An arginine sits in a strand of molybdenum cofactor biosynthesis protein B from Planctomycetota, just after a lysine and just before a greasy run of methionine, isoleucine and leucine. This protein, or possibly one domain of it, was the target for a 76-residue minibinder. Every structure here was computed, and the effect of each substitution was inferred from how a predictive model rated the interface, with nothing measured.

Target sequence: MNQPNSDTQCGCPDVDPAQGIRVAVITLSDTRGKAEDRSGDRIVSLLEEAGHSVAKRMILKDDSEPLAKLLRDLAEDDALDAVITTGGTGIAPRDMAVDVIESVLDVTLPGFGEHFRAISIAEIGPKAMLSRATAGRMKSKVIFALPGSTGAVTTGMSQCVLPILRHAVSLASR

Starting binder: MRREVRLVVFKDVKNFKEEFERRYRIASRIAEALAEELGASKYIILAEAYRDPDGEPRGGKITIYIDDEEIEEIKE

Structure prediction before any mutation:
């Protein structure tokens, strides 16, 4: 069984940085009336700085009710490699994103949440334990669920998602 | 019932990244204004990039979905 690792291959002409990971970004917001999506903007900026592209952006302004259907539709979209969500990862009654996302995953990556929380403890202390950030594979796509704050998105993207994104997508796409 | 409002389809733009972001921000303001006018509490913004066979983004579509159930309830 081959495990292609495109970021360690040398001299392969078809391994091209212009073939960055194609990502859908979903913001789960309970704040009505806001035109701005600072955390979504931050995710987009960090992805593009790393050579990836954002094929779709979505904002859900209520609970995550349509999220499962949207994720299933995205799993069938051959123009996408990965999905990143922001918001809905806490323990409040309205925080349903993680439960919905994990219900559609074929495989969960427990180490992602462990790593995110470990880094977050260094930044904000024990409050980090209240975050249920998670990741996994759904069909041939990788899904990452991050908290909604700009700080959490910056940490999650820089320290957790981006370091493994290309490799995780390569593994999921087999 | 969810209603589709298709706001923006654009093609062959020179500064795709900047135009995509600008149109997304405009769509966000429009979605909020429509939700307020119609008394809707929910909306979704879907922003899609259209790609050439070479994989290069050349345009996009931005769609707003607004929850018709709240609109119908207010009307009654």
């Amino acid at each position: 069984m081959n495990q292609p690792n495109s970021d360690t291959q040398c001299g392969c002409p078809d391994v091209d940085p212009a073939q960055g990971i194609r990502v859908a970004v979903i913001t789960l917001s309970d704040t009505r009336g806001k035109a701005e999506d600072r955390s979504g903007d931050r995710i987009v900026s960090l992805l593009e700085e790393a050579g990836h592209s954002v094929a779709k952006r979505m904002i859900l302004k209520d609970d995550s009710e349509p999220l499962a259907k949207l994720l299933r539709d995205l799993a069938e979209d051959d123009a996408l490699d990965a999905v990143i969500t922001t918001g809905g990862t806490g323990i409040a009654p309205r925080d349903m994103a993680v439960d919905v996302i994990e219900s559609v995953l074929d495989v969960t990556l427990p180490g992602f949440g462990e790593h995110f929380r470990a880094i977050s403890i260094a930044e904000i202390g024990p409050k980090a334990m209240l975050s249920r950030a998670t990741a996994g594979r759904m069909k041939s796509k990788v899904i990452f669920a991050l908290p909604g704050s700009t700080g959490a998105v910056t940490t999650g993207m820089s320290q957790c998602v981006l370091p493994i994104l290309r490799h995780a997508v390569s593994l999921a796409s087999r | 019932m969810r209603r589709e409002v298709r706001l923006v389809v654009f093609k062959d733009v020179k500064n795709f990244k900047e135009e995509f972001e600008r149109r997304y921000r405009i769509a966000s303001r429009i979605a909020e204004a429509l939700a307020e006018e119609l008394g809707a509490s929910k909306y979704i913004i879907l922003a899609e990039a259209y790609r050439d066979p070479d994989g290069e983004p050349r345009g996009g579509k931005i769609t707003i979905y607004i929850d018709d159930e709240e609109i119908e309830e207010i009307k009654e």

The model could not place the starting binder on the target with confidence. Each trial altered the running best, initially this design, and was compared with it. Substitutions always refer to the binder.

In trial 1, Y24V+K42Q+R51Q left the binder weaker by prediction. It shrank an aromatic side chain in the first helix and removed positive charges from the second strand. Neither version docked convincingly, so no contacts could explain the decline.

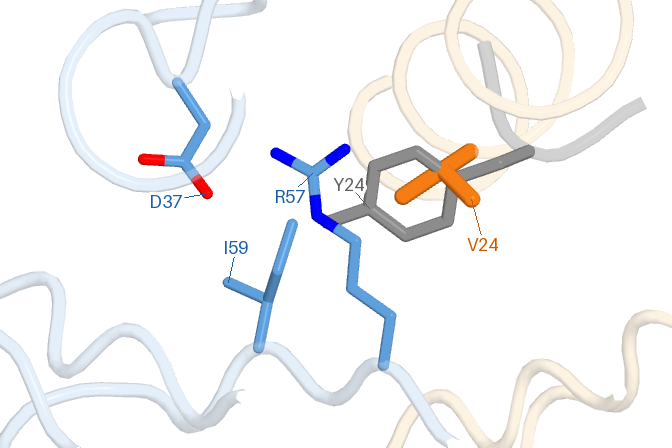
Y24V near target D37, R57 and I59, with the old side chain gray, the new one orange and the target's residues blue. Only one of the repeated predictions is pictured each time, with dashes for its possible hydrogen bonds; the description keeps to bonds found in a majority of the models.

In trial 2, the K42H+R51L variant's predicted binding underperformed the running best. The same strand charges gave way to a histidine ring and a hydrophobic leucine, and the binder's placement stayed uncertain.

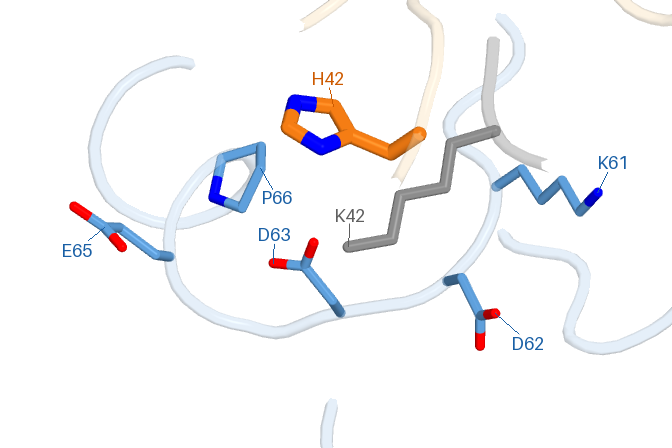
K42H beside target K61, D62, D63, E65 and P66.

From what the model said in trial 3, K17D+E32L+L46F likely diminished binding. The first helix had one charge reversed and another removed, while the second strand gained an aromatic ring. Again there was no trustworthy complex to interpret.

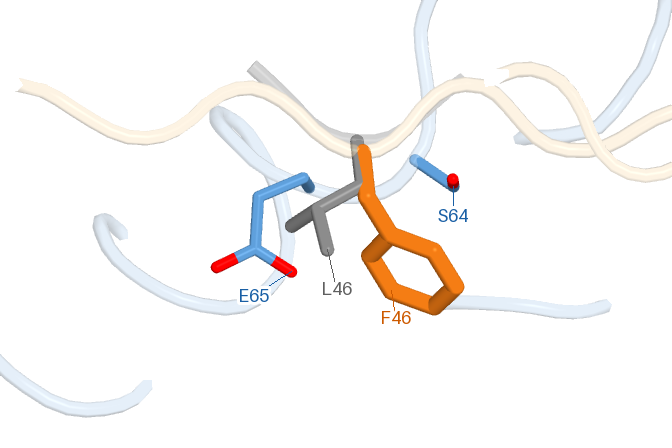
L46F near target S64 and E65, with the old binder laid onto the new pose.

In trial 4, Y24L+E48M made for a weaker predicted binder. Hydrophobic side chains replaced the helix tyrosine and a strand glutamate, but the greasier surface did not settle the binder anywhere.

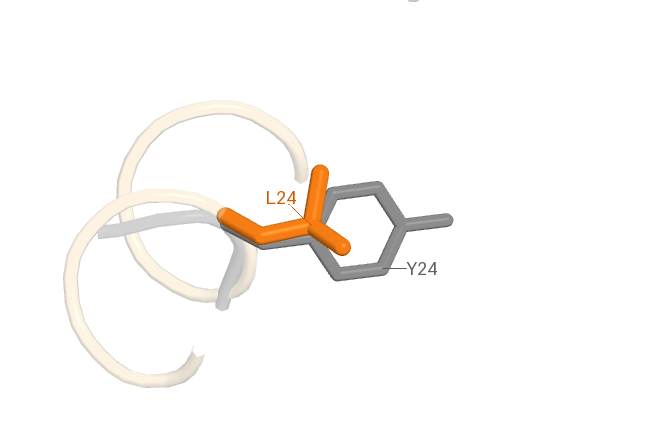
Y24L, with the old binder laid onto the new pose and no target residue near enough to draw.

In trial 5, the computed binding of A40G+Y43R fell short of the running best. Glycine can loosen a loop, here the one before the second strand, and arginine put a charge where that strand had a ring. With no reliable pose to show a cause, the starting design remained the running best.

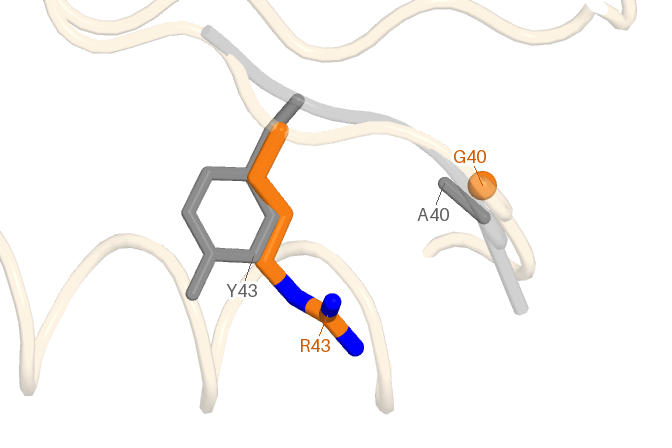
Y43R and A40G, with the old binder laid onto the new pose and no target residue within drawing range.

By the model's account, E21N+I44R+I45V in trial 6 likely enhanced binding greatly, and it became the running best. A well-defined complex appeared. In the first helix, binder N21 hydrogen-bonded to target R57, the arginine introduced earlier. In the second strand, binder R44 lay against target L60, while V45 rested on target I59 and hydrogen-bonded to it backbone to backbone.

Such backbone bonds are how strands join into a sheet, and valine is well suited to strand geometry. The binder thus laid a strand along the target's, with its helix covering neighboring side chains. The substitutions arrived together, so none could be credited alone.

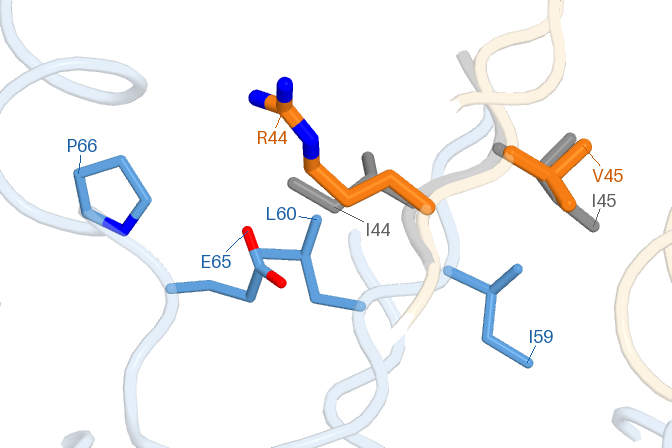
I44R and I45V with target I59, L60, E65 and P66.

In trial 7, R25E+R29F+E32D left the binder with weaker predicted binding. Along the helix, R25 had formed a salt bridge with target D41, despite lying near the like-charged target R57. Binder R29 had leaned on target A35, and E32 had paired with target K61. None of the replacements held a steady contact, and binder Y24 stopped pressing on target D37. A new salt bridge from binder R44 to target D63 apparently could not make up for the helix's losses.

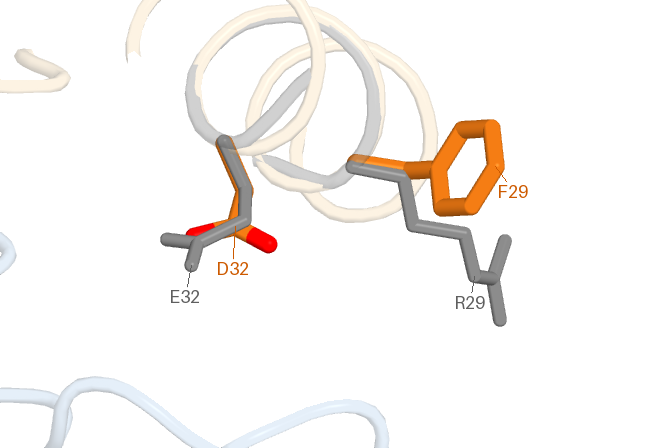
E32D and R29F, with the old binder laid onto the new pose and no target residue close enough to show.

In trial 8, the K17P+Y24W variant underperformed the running best by a wide margin in the prediction. The binder no longer had a dependable pose. Its K17 had touched target E48, while Y24 had hydrogen-bonded to target D37 and nestled among D37, R57, M58 and I59. Tryptophan might have been too bulky for that space, and proline can disrupt a helix, but this trial could not separate the two.

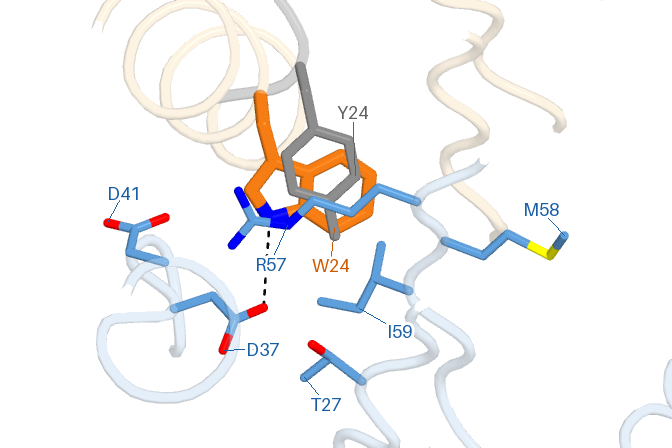
Y24W among target T27, D37, D41, R57, M58 and I59.

The model suggested that K17F+N21D+Y24F, in trial 9, likely reduced binding. Binder F17 still touched target E48, and F24 still met target R57, M58 and I59 but, lacking a hydroxyl, gave up D37. Binder D21 lost the hydrogen bond to target R57 and brought a negative charge close to target E48, a plausible source of repulsion. Binder V45 also lost its packing against target I59.

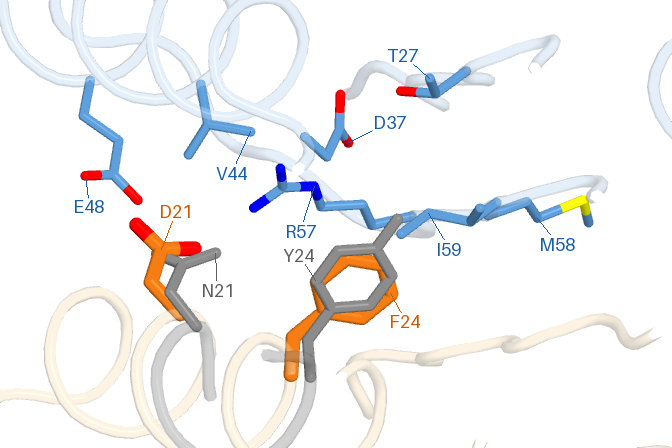
Y24F and N21D with target T27, D37, V44, E48, R57, M58 and I59.

In trial 10, L7E+K42A gave a stronger predicted binder and was carried forward. Position 7, in the first strand, made no lasting target contact either way. Binder A42 touched target D62 just as the lysine had, so the long charged side chain seemed dispensable. Binder Y24 gained a hydrogen bond to the backbone of target M58, hinting at a small shift in fit, though the contacts did not clearly explain the gain.

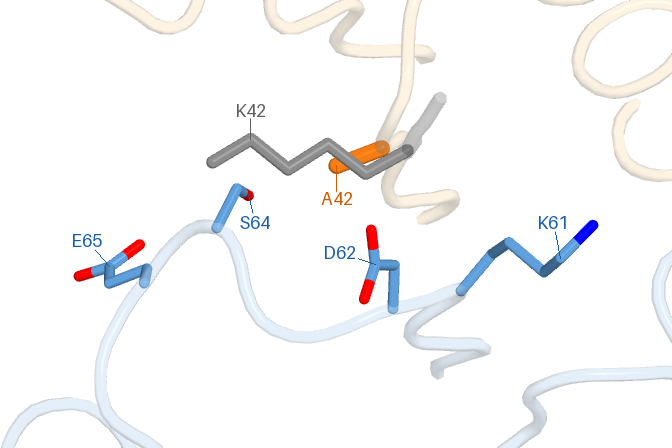
K42A near target K61, D62, S64 and E65.

In trial 11, the modelled binding of S41A+Y43R fell far below the running best. The docking became uncertain again. Binder S41 had only grazed target K61 and D62, whereas Y43 had lain against K61 and shared a backbone hydrogen bond with it. An arginine beside that lysine could be repelled, making Y43R the likelier cause, though it was not tested alone.

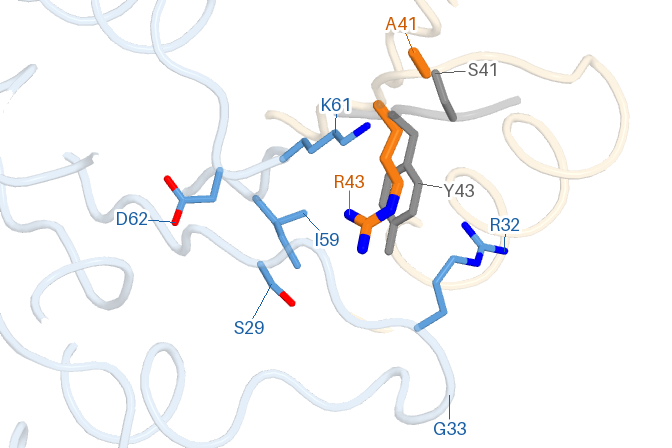
Y43R and S41A with target S29, R32, G33, I59, K61 and D62.

From what the model said in trial 12, Y43N+E48R+R51K+D67F likely diminished binding severely. No convincing pose survived. Binder R51 had merely brushed target S53, and D67, in the third strand, had skimmed target S64. The other changes looked more serious: asparagine removed the ring lying on target K61, and E48R put a positive charge where the binder had made a salt bridge with target K56.

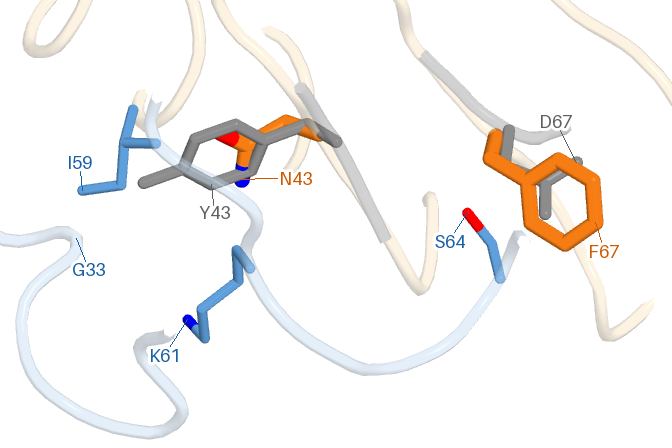
Y43N and D67F near target G33, I59, K61 and S64, with the variant laid onto the earlier design's pose.

In trial 13, Y43F+A49S+D67H left the binder weaker in the prediction. Binder F43 kept both the backbone bond and the packing with target K61. Since the pose had vanished in variants with arginine or asparagine here, a ring may have helped hold it. Binder S49 kept the backbone pairing with target A55, but traded alanine's packing for a further hydrogen bond to that backbone. Binder H67 lost touch with the target, and E32 exchanged its salt bridge to target K61 for a hydrogen bond to the backbone of target A35. No single cause stood out.

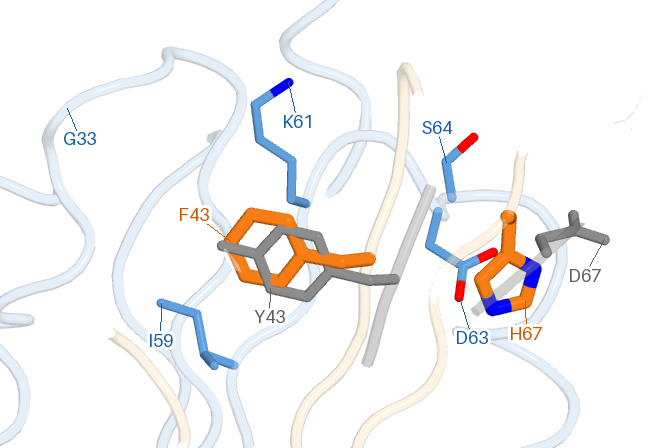
Y43F and D67H with target G33, I59, K61, D63 and S64.

In trial 14, the R44I+A47F variant's predicted binding badly underperformed the running best. The model could no longer position the binder reliably. Restoring the original isoleucine removed a side chain that had rested on target L60 and formed a salt bridge with target E65. Binder A47 had paired its backbone with target R57, and a large ring there might have forced the strands apart. Either change could have been responsible.

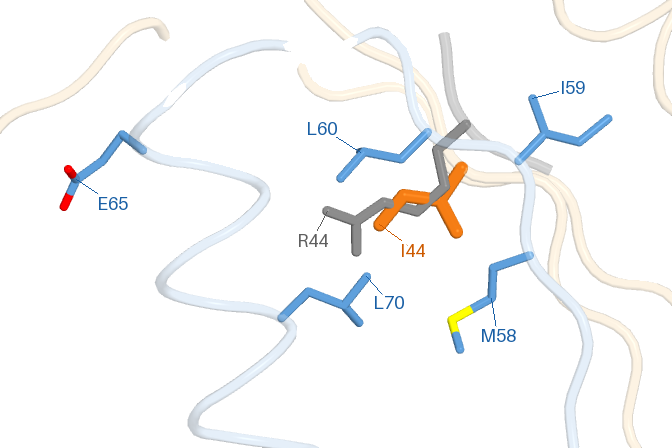
R44I beside target M58, I59, L60, E65 and L70.

According to the model, K17P+S28V in trial 15 likely enhanced binding, making it the running best. Binder S28 had hardly reached target A35 and I59, whereas valine settled against A35, a natural match of small nonpolar groups. Binder P17 touched target E48 more lightly than the lysine had, but N21 now hydrogen-bonded to that glutamate. Binder Y24 lost its bond to the backbone of target M58. Proline being tolerated here pointed to tryptophan as the likelier problem in trial 8.

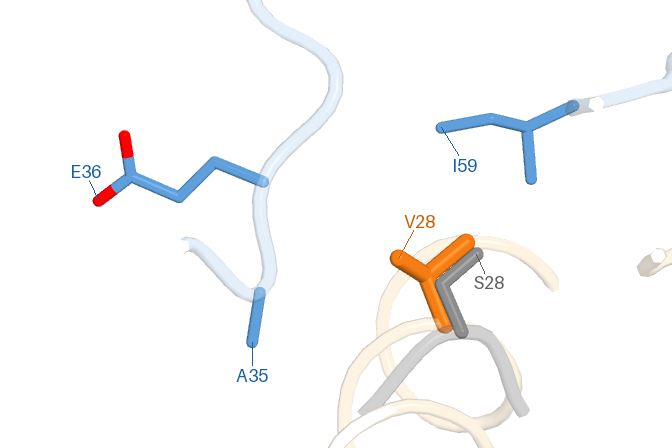
S28V with target A35, E36 and I59.

In trial 16, Y24M+S41M left the binder about equally good by prediction, and was not carried forward. Binder M24 kept the packing with target R57, M58 and I59 but lost D37, suggesting that the tyrosine's hydrogen bond was not indispensable. Binder M41, like the serine, stayed at the fringe near target K61 and D62.

Other contacts shifted. Binder F16 and P17 settled against target E48, N21 switched its hydrogen bond from that glutamate to the backbone of target D41, and E32 lost a bond to the backbone of target G33. Binder R25 no longer sat close to target R57. Gains and losses may have cancelled.

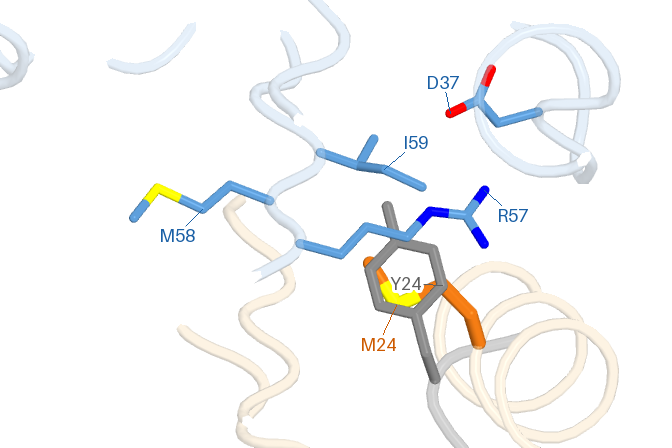
Y24M among target D37, R57, M58 and I59.

In trial 17, the predicted binding of I26T+E36K+R44Q+E70D outperformed the running best, and the variant replaced it. Binder positions 26 and 36 in the helix and 70 in a loop had no steady target contact before or after. Binder Q44 lay on target L60 as the arginine had, so a positive charge appeared unnecessary there.

Binder V28 gained contact with target E36, A42 with target K61, and the backbone of Y43 with target T31. Meanwhile binder R25 and E32 lost their salt bridges to target D41 and K61, and E32 its bond to the backbone of target G33. The helix's ion pairs were evidently not essential, but the contacts did not reveal which substitution helped.

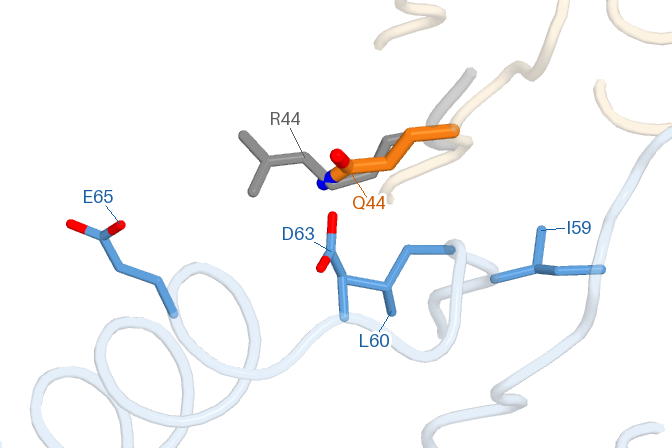
R44Q with target I59, L60, D63 and E65.

That design was the best overall, with a confidently modelled interface and far better predicted binding than the start. It carried L7E+K17P+E21N+I26T+S28V+E36K+K42A+I44Q+I45V+E70D.

Final binder: MRREVREVVFKDVKNFPEEFNRRYRTAVRIAEALAKELGASAYQVLAEAYRDPDGEPRGGKITIYIDDEDIEEIKE

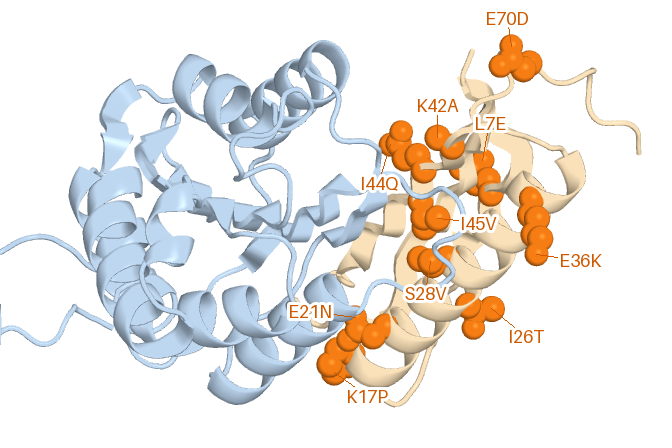
The final complex, with the target pale blue, the binder pale orange and the side chains that differ from the start as orange spheres.

For this target, the predictions favored a binder strand paired backbone to backbone with the target's, with binder V45, A47 and A49 opposite target I59, R57 and A55. Those positions were best served by small nonpolar side chains. Between them, binder L46 covered target M58 and an acidic residue at 48 met target K56. Binder position 44 accepted a long polar side chain over target L60, position 42 needed only alanine, and Y43 reached the target's loop at T31 and K34.

On the helix, the predictions favored gathering binder F20, N21 and Y24 around target R57. Position 21 suited a neutral amide able to bond with both target R57 and E48, and position 24 suited tyrosine or, about equally, methionine. Binder V28, R29 and E32 closed around target A35, while R25 rested on target D41.

The changes to avoid, each inferred from variants with several substitutions, were tryptophan at binder position 24, acids at 21 or 25, loss of the ring at 43, a positive charge at 48, and the pairing of isoleucine at 44 with a bulky ring at 47.